Nanobody substitutions against a Burkholderiales plasmid stabilization protein

The target was a plasmid stabilization system protein from Burkholderiales.

Target sequence: MKTVFLDPVRQDLQDFRRYVINKFGGTAWKATRDKIADAVADIEASPRKGATPPELVDFRMTGYYEVVSGTNRIIYKVDDDTIYVHLVVDTRSDLEDILARRLFRI

Starting nanobody, numbered sequentially rather than by an antibody scheme: EVQLVESGGGLVQPGGSLTLSCAASGFTFSKSWMAWYRQAPGKKRELVAAISPRGKASYMDSVKGRFTISRDNAKNSVYLQMNSLRAEDTAVYYCARFSGSLYGKPSWGQGTLVTVSS

A model of the two together, with the target as the first chain:
Amino acid sequence: MKTVFLDPVRQDLQDFRRYVINKFGGTAWKATRDKIADAVADIEASPRKGATPPELVDFRMTGYYEVVSGTNRIIYKVDDDTIYVHLVVDTRSDLEDILARRLFRI
Amino acid sequence: EVQLVESGGGLVQPGGSLTLSCAASGFTFSKSWMAWYRQAPGKKRELVAAISPRGKASYMDSVKGRFTISRDNAKNSVYLQMNSLRAEDTAVYYCARFSGSLYGKPSWGQGTLVTVSS
Repeated sequence: MKTVFLDPVRQDLQDFRRYVINKFGGTAWKATRDKIADAVADIEASPRKGATPPELVDFRMTGYYEVVSGTNRIIYKVDDDTIYVHLVVDTRSDLEDILARRLFRI
Repeated sequence: EVQLVESGGGLVQPGGSLTLSCAASGFTFSKSWMAWYRQAPGKKRELVAAISPRGKASYMDSVKGRFTISRDNAKNSVYLQMNSLRAEDTAVYYCARFSGSLYGKPSWGQGTLVTVSS
């Protein structure tokens, strides 16, 4: 299995990295990055064992899975032997609000 | 067949107001995310505002506090109230419907021209 972070997610993670480093320092970012990497490894080991994100089902978006790692929801699809990460968001975030800001980016 | 028909564009002076409307058909409107985009001449199309099926709205920074997106699920319609219009708001405005994929391209209407000029 291999994992691809989609371009919008890579941009979000770069923005998140800058925020965490500026507010809490480089050690805090390394800890956050390592937790995300561990969650990705778990997904790669059992890709289809992730939960179905109920908000996306309500919006008629099917085929998505999620895993929770600490305060992060990792939302992904599986296509053949590749895992595509579509979102990484805080578990306390209102996903409807996040989607409203993101779905229509050109 | 998905159809999106925009109306309400026109010529307005700076500081003026316009209401854009979009009539939708050919899909389950009440379950769909809707948006307004705009495109000025020589510029790329940009998101102006989006609205969830339940009515949660988001806006680009430059229109916050001036523009309001709303929807009427009974009329299969989405609206953009534009207040305090500026010259930089001049563009063709497009109604858009979410494709069902997080990063898929939306469906577009034909557009309605808004010109803000003295």

All structures and binding outcomes here were computed predictions, and none was checked by experiment.

The first variant carried Lys31→Asn in the binder's CDR1, where lysine rested against target Arg60. Predicted binding was essentially unchanged, so the starting design remained the reference, the running best on which each variant was built. Asparagine also lay against Arg60, suggesting that this contact did not require a long, charged side chain.

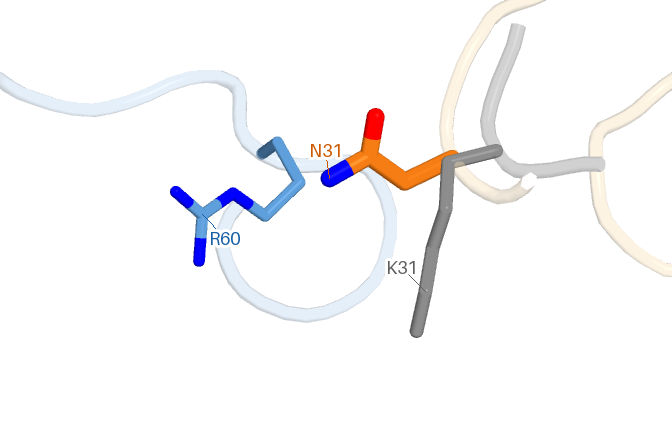
Lys31→Asn beside target Arg60, with the old side chain in gray, the new one in orange and the target in blue. Throughout, dashed lines are the polar contacts of just the one model drawn; the text counts only contacts that most of the models share.

Ala35→Tyr changed a CDR1 residue whose methyl group met target Phe104. The substitution was predicted to diminish binding and was dropped. The variant could not be placed reliably on the target, perhaps because the tyrosine ring claimed space that Phe104 needed.

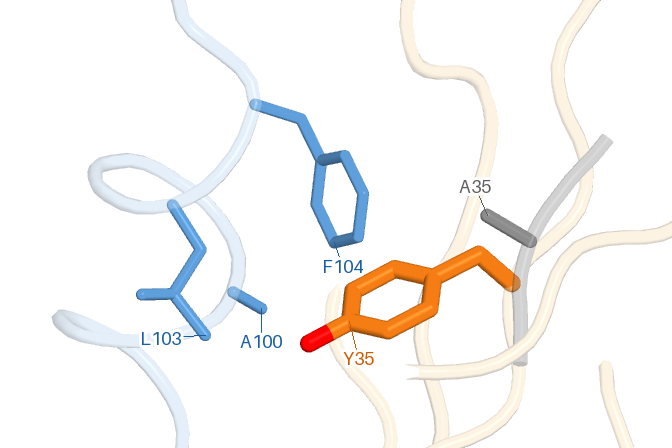
Ala35→Tyr with target Ala100, Leu103 and Phe104.

In CDR3, Phe98→Arg was paired with Lys105→Pro. The phenylalanine had touched target Met61, Leu103 and Phe104, while the lysine had no lasting contact. Modelled binding stayed about level, and the reference stood. Arginine kept only the contact with Leu103 and proline made no steady one, so the ring at position 98 appeared dispensable.

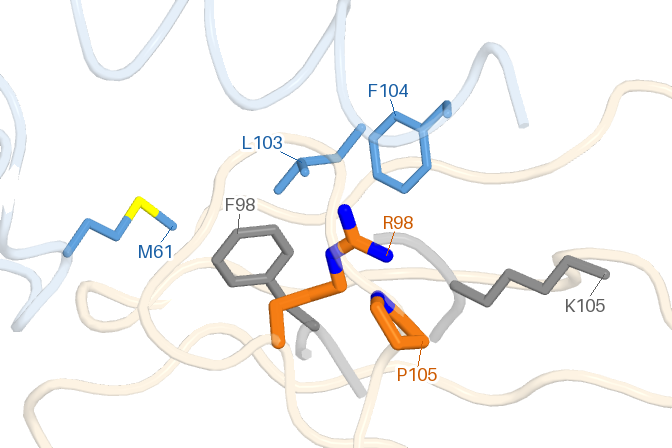
Phe98→Arg and Lys105→Pro with target Met61, Leu103 and Phe104.

The next variant combined Met34→Val in CDR1 with Ser52→Thr in CDR2. Methionine had only grazed target Phe104, whereas serine hydrogen-bonded to target Glu96. The pair made little difference to predicted binding and was not kept. Valine still grazed Phe104, and threonine preserved the hydrogen bond, presumably through its own hydroxyl, although binder Lys56 lost its packing against Glu96.

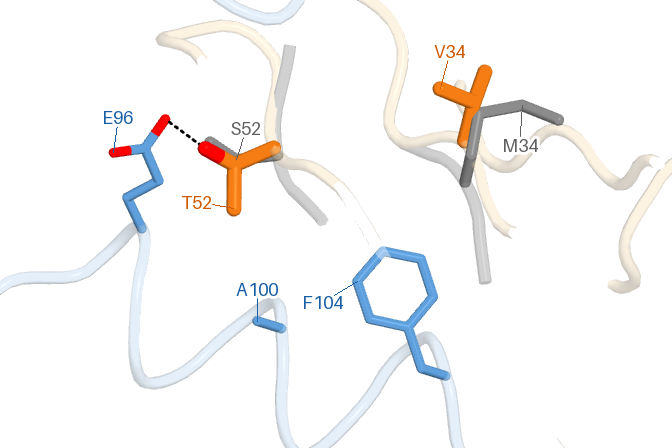
Ser52→Thr and Met34→Val with target Glu96, Ala100 and Phe104.

Phe98→Asn, made alone, replaced the CDR3 ring that lay against target Met61, Leu103 and Phe104. It was predicted to boost binding, and this variant became the reference. Asparagine touched only Phe104, but binder Trp33 now reached target Met61 and binder Thr28 reached target Arg60. The smaller residue may have let CDR1 settle closer, a reminder to look beyond the substituted residue's own contacts.

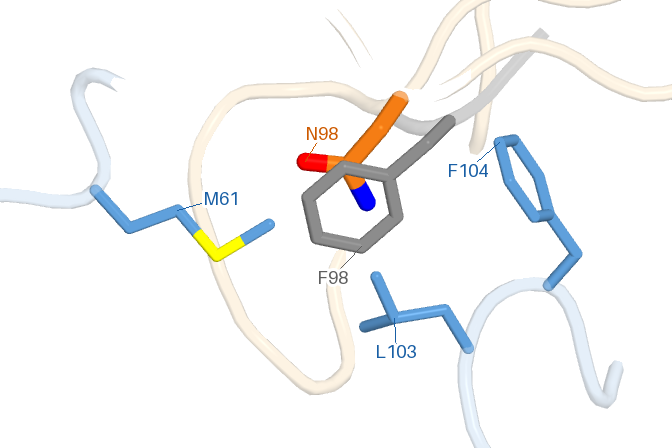
Phe98→Asn with target Met61, Leu103 and Phe104.

Ser101→Ile altered a CDR3 residue in glancing contact with target Met61, Tyr64, Lys77 and Leu103. Predicted binding diminished sharply, and serine was retained. No dependable model of the complex emerged. A bulky, branched hydrocarbon may have fitted poorly beside the charged Lys77 or distorted the loop.

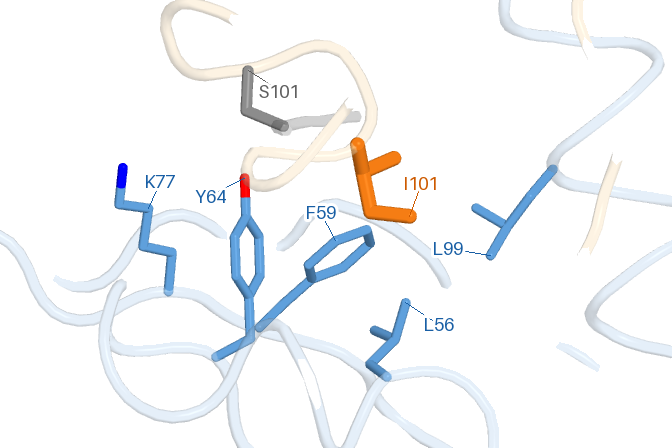
Ser101→Ile with target Leu56, Phe59, Tyr64, Lys77 and Leu99.

Asn98→Tyr put an aromatic ring where the reference's asparagine touched target Phe104. This was predicted to diminish binding, so asparagine stayed. Tyrosine reached target Met61, Leu103 and Phe104, as the original phenylalanine had, while binder Thr28 lost target Arg60. That fitted the idea that a ring here made its contacts at the expense of CDR1.

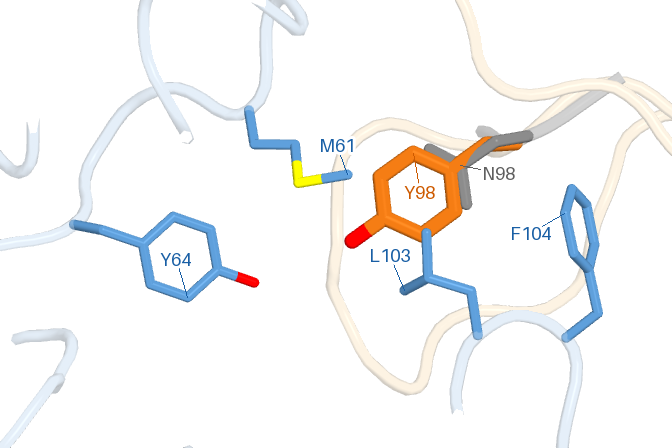
Asn98→Tyr with target Met61, Tyr64, Leu103 and Phe104.

Ala50→Phe and Lys56→Asn were tried together in CDR2. Alanine had bordered target Phe104, and lysine had formed salt bridges with target Asp94 and Asp97. The variant was rejected because it was predicted to diminish binding greatly. Its position on the target was uncertain. Crowding of Phe104, loss of the charge pairing, or both could have been responsible.

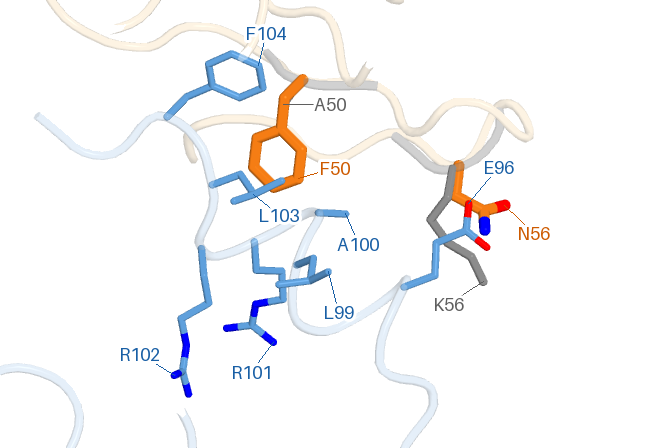
Lys56→Asn and Ala50→Phe, overlaid on the reference's pose, with target residues including Glu96, Ala100 and Phe104.

Trp33→Ile replaced a CDR1 ring that spanned target Phe59, Met61, Glu96, Leu99, Ala100, Leu103 and Phe104. Computed binding diminished, leaving the reference in place. Isoleucine reached only Phe59, Leu99 and Phe104. Elsewhere, binder Ser58 lost a hydrogen bond to the backbone of target Ala100, and binder Lys64 came near the like-charged target Arg101. Isoleucine probably covered this broad, mostly hydrophobic patch less well than a flat ring.

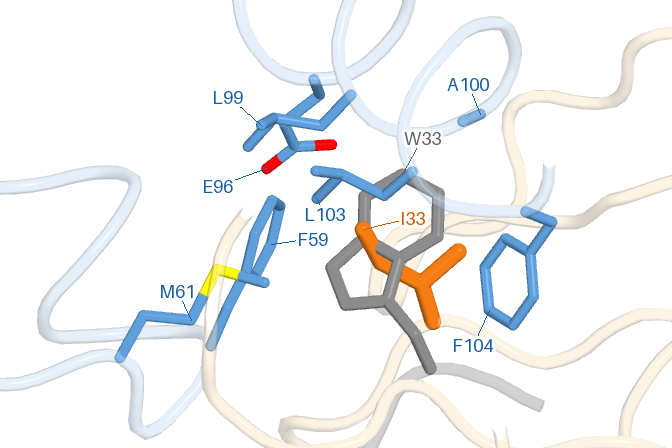
Trp33→Ile with target Phe59, Met61, Glu96, Leu99, Ala100, Leu103 and Phe104.

Leu102→Phe changed a CDR3 residue that nestled among target Tyr64, His86, Leu87 and Leu99 and hydrogen-bonded to Tyr64 through its backbone. It was predicted to diminish binding and was set aside. Phenylalanine added contacts with target Met61, Arg102 and Leu103, but binder Tyr103 lost its hydrogen bond to the backbone of His86. Binder Trp33 and Pro106 also parted from target Met61 and Phe104, respectively. The larger ring seemed to displace its neighbors.

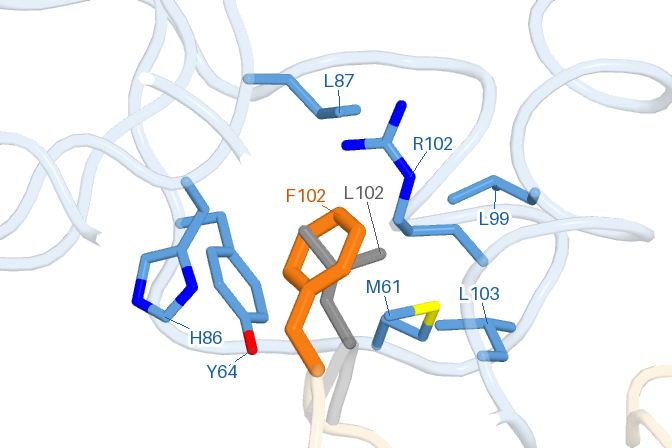
Leu102→Phe with target Met61, Tyr64, His86, Leu87, Leu99, Arg102 and Leu103.

Another variant joined Ala35→Val in CDR1 to Arg54→Tyr in CDR2. Alanine had met target Phe104, while arginine had formed salt bridges with target Asp58 and Glu96 and leaned on target Phe59. Predicted binding diminished steeply, and neither substitution was kept. With no trustworthy bound arrangement, the cost of removing the charge could not be separated from possible crowding at Phe104.

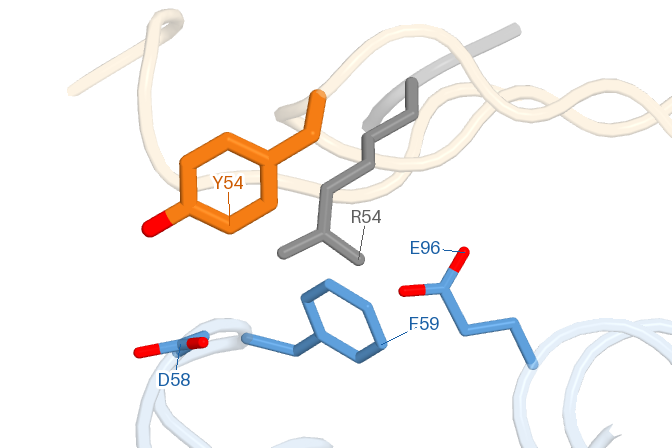
Arg54→Tyr with target Asp58, Phe59 and Glu96.

Ser52→Arg came with Leu102→Asn, replacing both the hydroxyl that bonded to target Glu96 and the leucine among target Tyr64, His86, Leu87 and Leu99. Together they were predicted to diminish binding severely, and the reference held. The complex could not be modelled with confidence. Arginine may have been too long despite its complementary charge, and asparagine may have been too polar for the leucine's site.

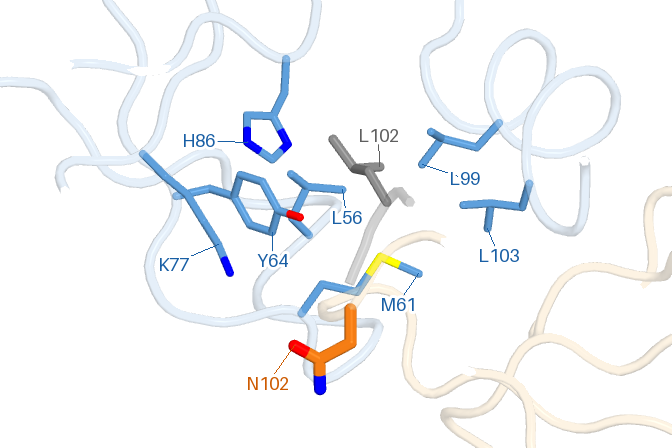
Leu102→Asn, overlaid on the reference's pose, with target residues including Tyr64, His86 and Leu99.

Ser52→Asp and Pro53→Ala changed adjacent CDR2 residues, the first hydrogen-bonded to target Glu96 and the second resting on target Phe59. The prediction was for greatly diminished binding, so both were discarded. No reliable placement was found. Aspartate could have repelled Glu96, and removing proline could have loosened the loop.

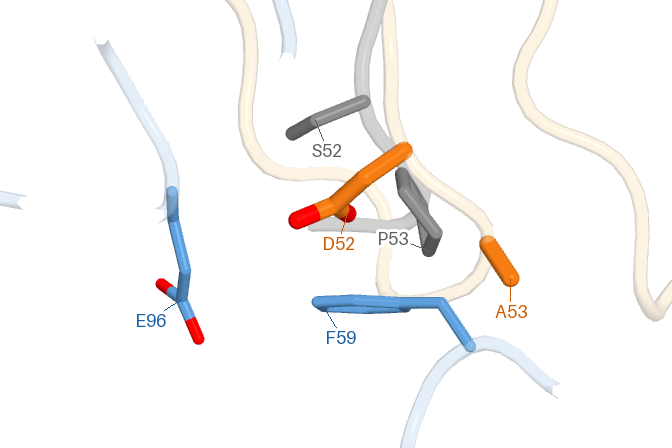
Ser52→Asp and Pro53→Ala with target Phe59 and Glu96.

Arg54→Trp in CDR2 was combined with Ala96→Lys at the base of CDR3. Arginine had paired with target Asp58 and Glu96, and alanine had just brushed target Phe104. This variant was predicted to diminish binding by a wide margin and was not adopted. Its contacts were too uncertain to read, but tryptophan could not have formed the salt bridges, and lysine may have put a charge in a cramped, nonpolar spot.

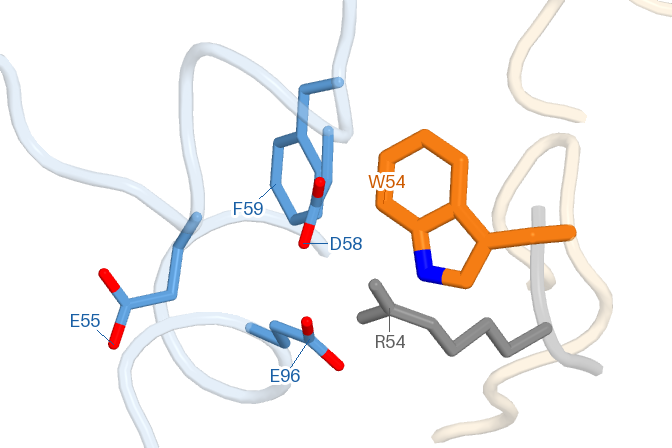
Arg54→Trp with target Glu55, Asp58, Phe59 and Glu96.

In CDR3, Ser101→Val accompanied Leu102→Phe. Serine had lightly touched the surface around target Tyr64 and Lys77, and leucine had sat against target Tyr64, His86, Leu87 and Leu99. Modelled binding diminished, and the reference was unchanged. Valine met target Thr62 and Tyr64, while phenylalanine spread as far as target Leu56, Phe59 and Ile75. Binder Thr28 and Lys31 lost target Arg60, and binder Trp33 lost Phe59. Although new contacts formed elsewhere, the binder appeared to have shifted into a less favorable fit.

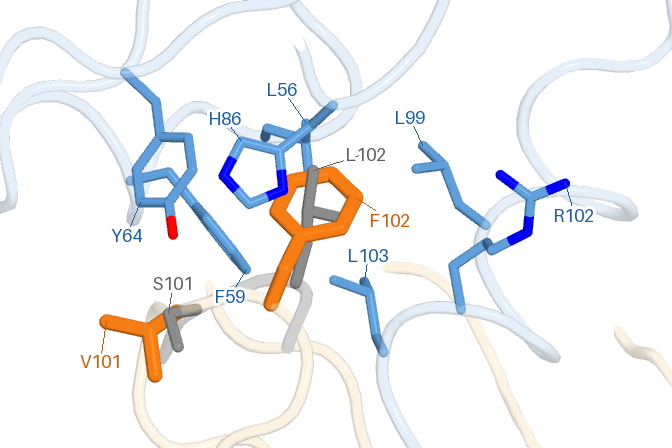
Leu102→Phe and Ser101→Val with target residues including Leu56, Phe59, Tyr64 and His86.

Lys31→Tyr and Trp33→Phe were made together in CDR1, where lysine touched target Arg60 and tryptophan covered the patch around target Phe59, Leu99 and Phe104. The pair was predicted to boost binding and joined Asn98 in a new reference. Tyrosine hydrogen-bonded to Arg60, and phenylalanine kept all of tryptophan's partners. Among other shifts, the backbone of binder Arg54 gained a hydrogen bond to target Glu96, while binder Thr28 lost Arg60. Removing a positive charge beside Arg60 and fitting a more compact ring could each have helped, but neither substitution was tested alone.

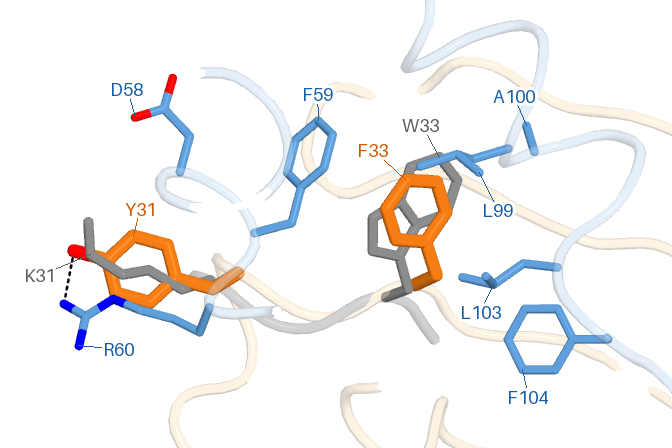
Trp33→Phe and Lys31→Tyr with target residues including Phe59, Arg60, Leu99 and Phe104.

Ala50→Met and Arg54→Asp altered the CDR2 residues that bordered target Phe104 and formed a salt bridge with target Glu96, respectively. Expected binding diminished drastically, and the variant was dropped. It yielded no credible bound structure. Methionine may have crowded Phe104, and the charge reversal may have turned attraction to Glu96 into repulsion.

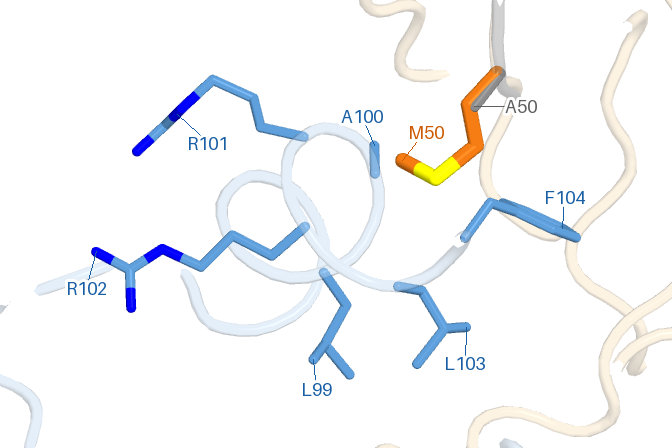
Ala50→Met, overlaid on the reference's pose, with target residues Leu99 through Phe104.

Ser32→Tyr in CDR1 was paired with Ser101→Glu in CDR3. The first serine had no stable contact, and the second only skimmed target Tyr64 and Leu103. These substitutions were predicted to boost binding, and both entered the reference. Tyrosine grazed target Arg60, glutamate lightly touched target Tyr64, Lys77 and Leu103, and binder Leu47 gained contact with target Arg105. Such modest changes did not clearly explain the gain. Attraction between glutamate and Lys77 was plausible, though no salt bridge was seen.

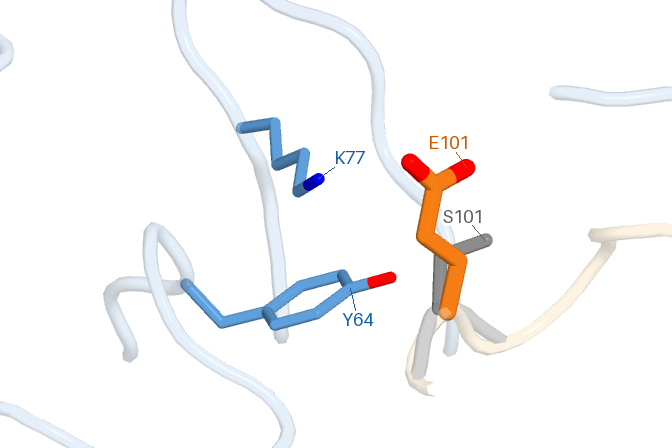
Ser101→Glu with target Tyr64 and Lys77.

That variant was the best overall. Its substitutions, Lys31→Tyr, Ser32→Tyr, Trp33→Phe, Phe98→Asn and Ser101→Glu, were together predicted to boost binding greatly over the starting design, and its interface was modelled with confidence.

Final nanobody: EVQLVESGGGLVQPGGSLTLSCAASGFTFSYYFMAWYRQAPGKKRELVAAISPRGKASYMDSVKGRFTISRDNAKNSVYLQMNSLRAEDTAVYYCARNSGELYGKPSWGQGTLVTVSS

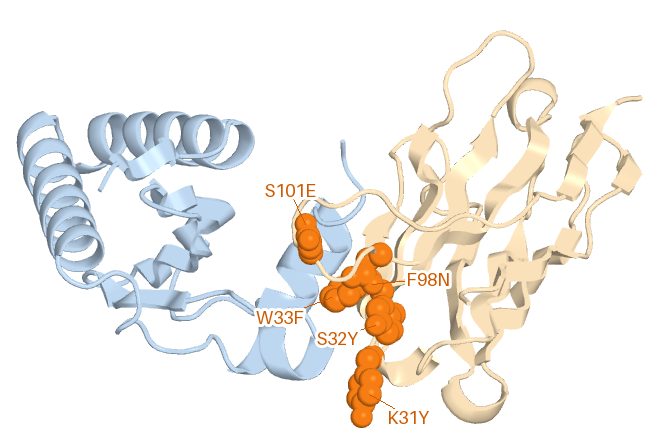
The whole final complex, with the target in pale blue, the binder in pale orange and side chains that differ from the start as orange spheres.

The predictions favored a binder that enclosed target Phe104 while leaving it room. Binder Ala35, Tyr37, Leu47, Ala50, Asn98 and Pro106 surrounded that residue, with Tyr37 also bonding to its backbone. Alanine remained the preferred residue at binder positions 35 and 50, and asparagine did better than an aromatic ring at 98. A ring was favored instead at 33, where it covered the patch around target Phe59 and Leu99. In CDR3, leucine at 102 fitted against target Tyr64 and His86, with binder Tyr103 bonding to the backbone of His86.

Facing target Asp94, Glu96 and Asp97, the favored designs kept a small hydroxyl residue at binder position 52 and positive charges at 54 and 56. They also placed tyrosines at 31 and 32 near target Arg60, and glutamate at 101 near target Lys77, although all these preferences rested on paired substitutions. The predictions argued against added bulk around Phe104, acidic replacements facing Glu96, branched hydrophobic residues at binder position 101 and phenylalanine at 102. Above all, they discouraged side chains that gained contacts of their own while costing their neighbors theirs.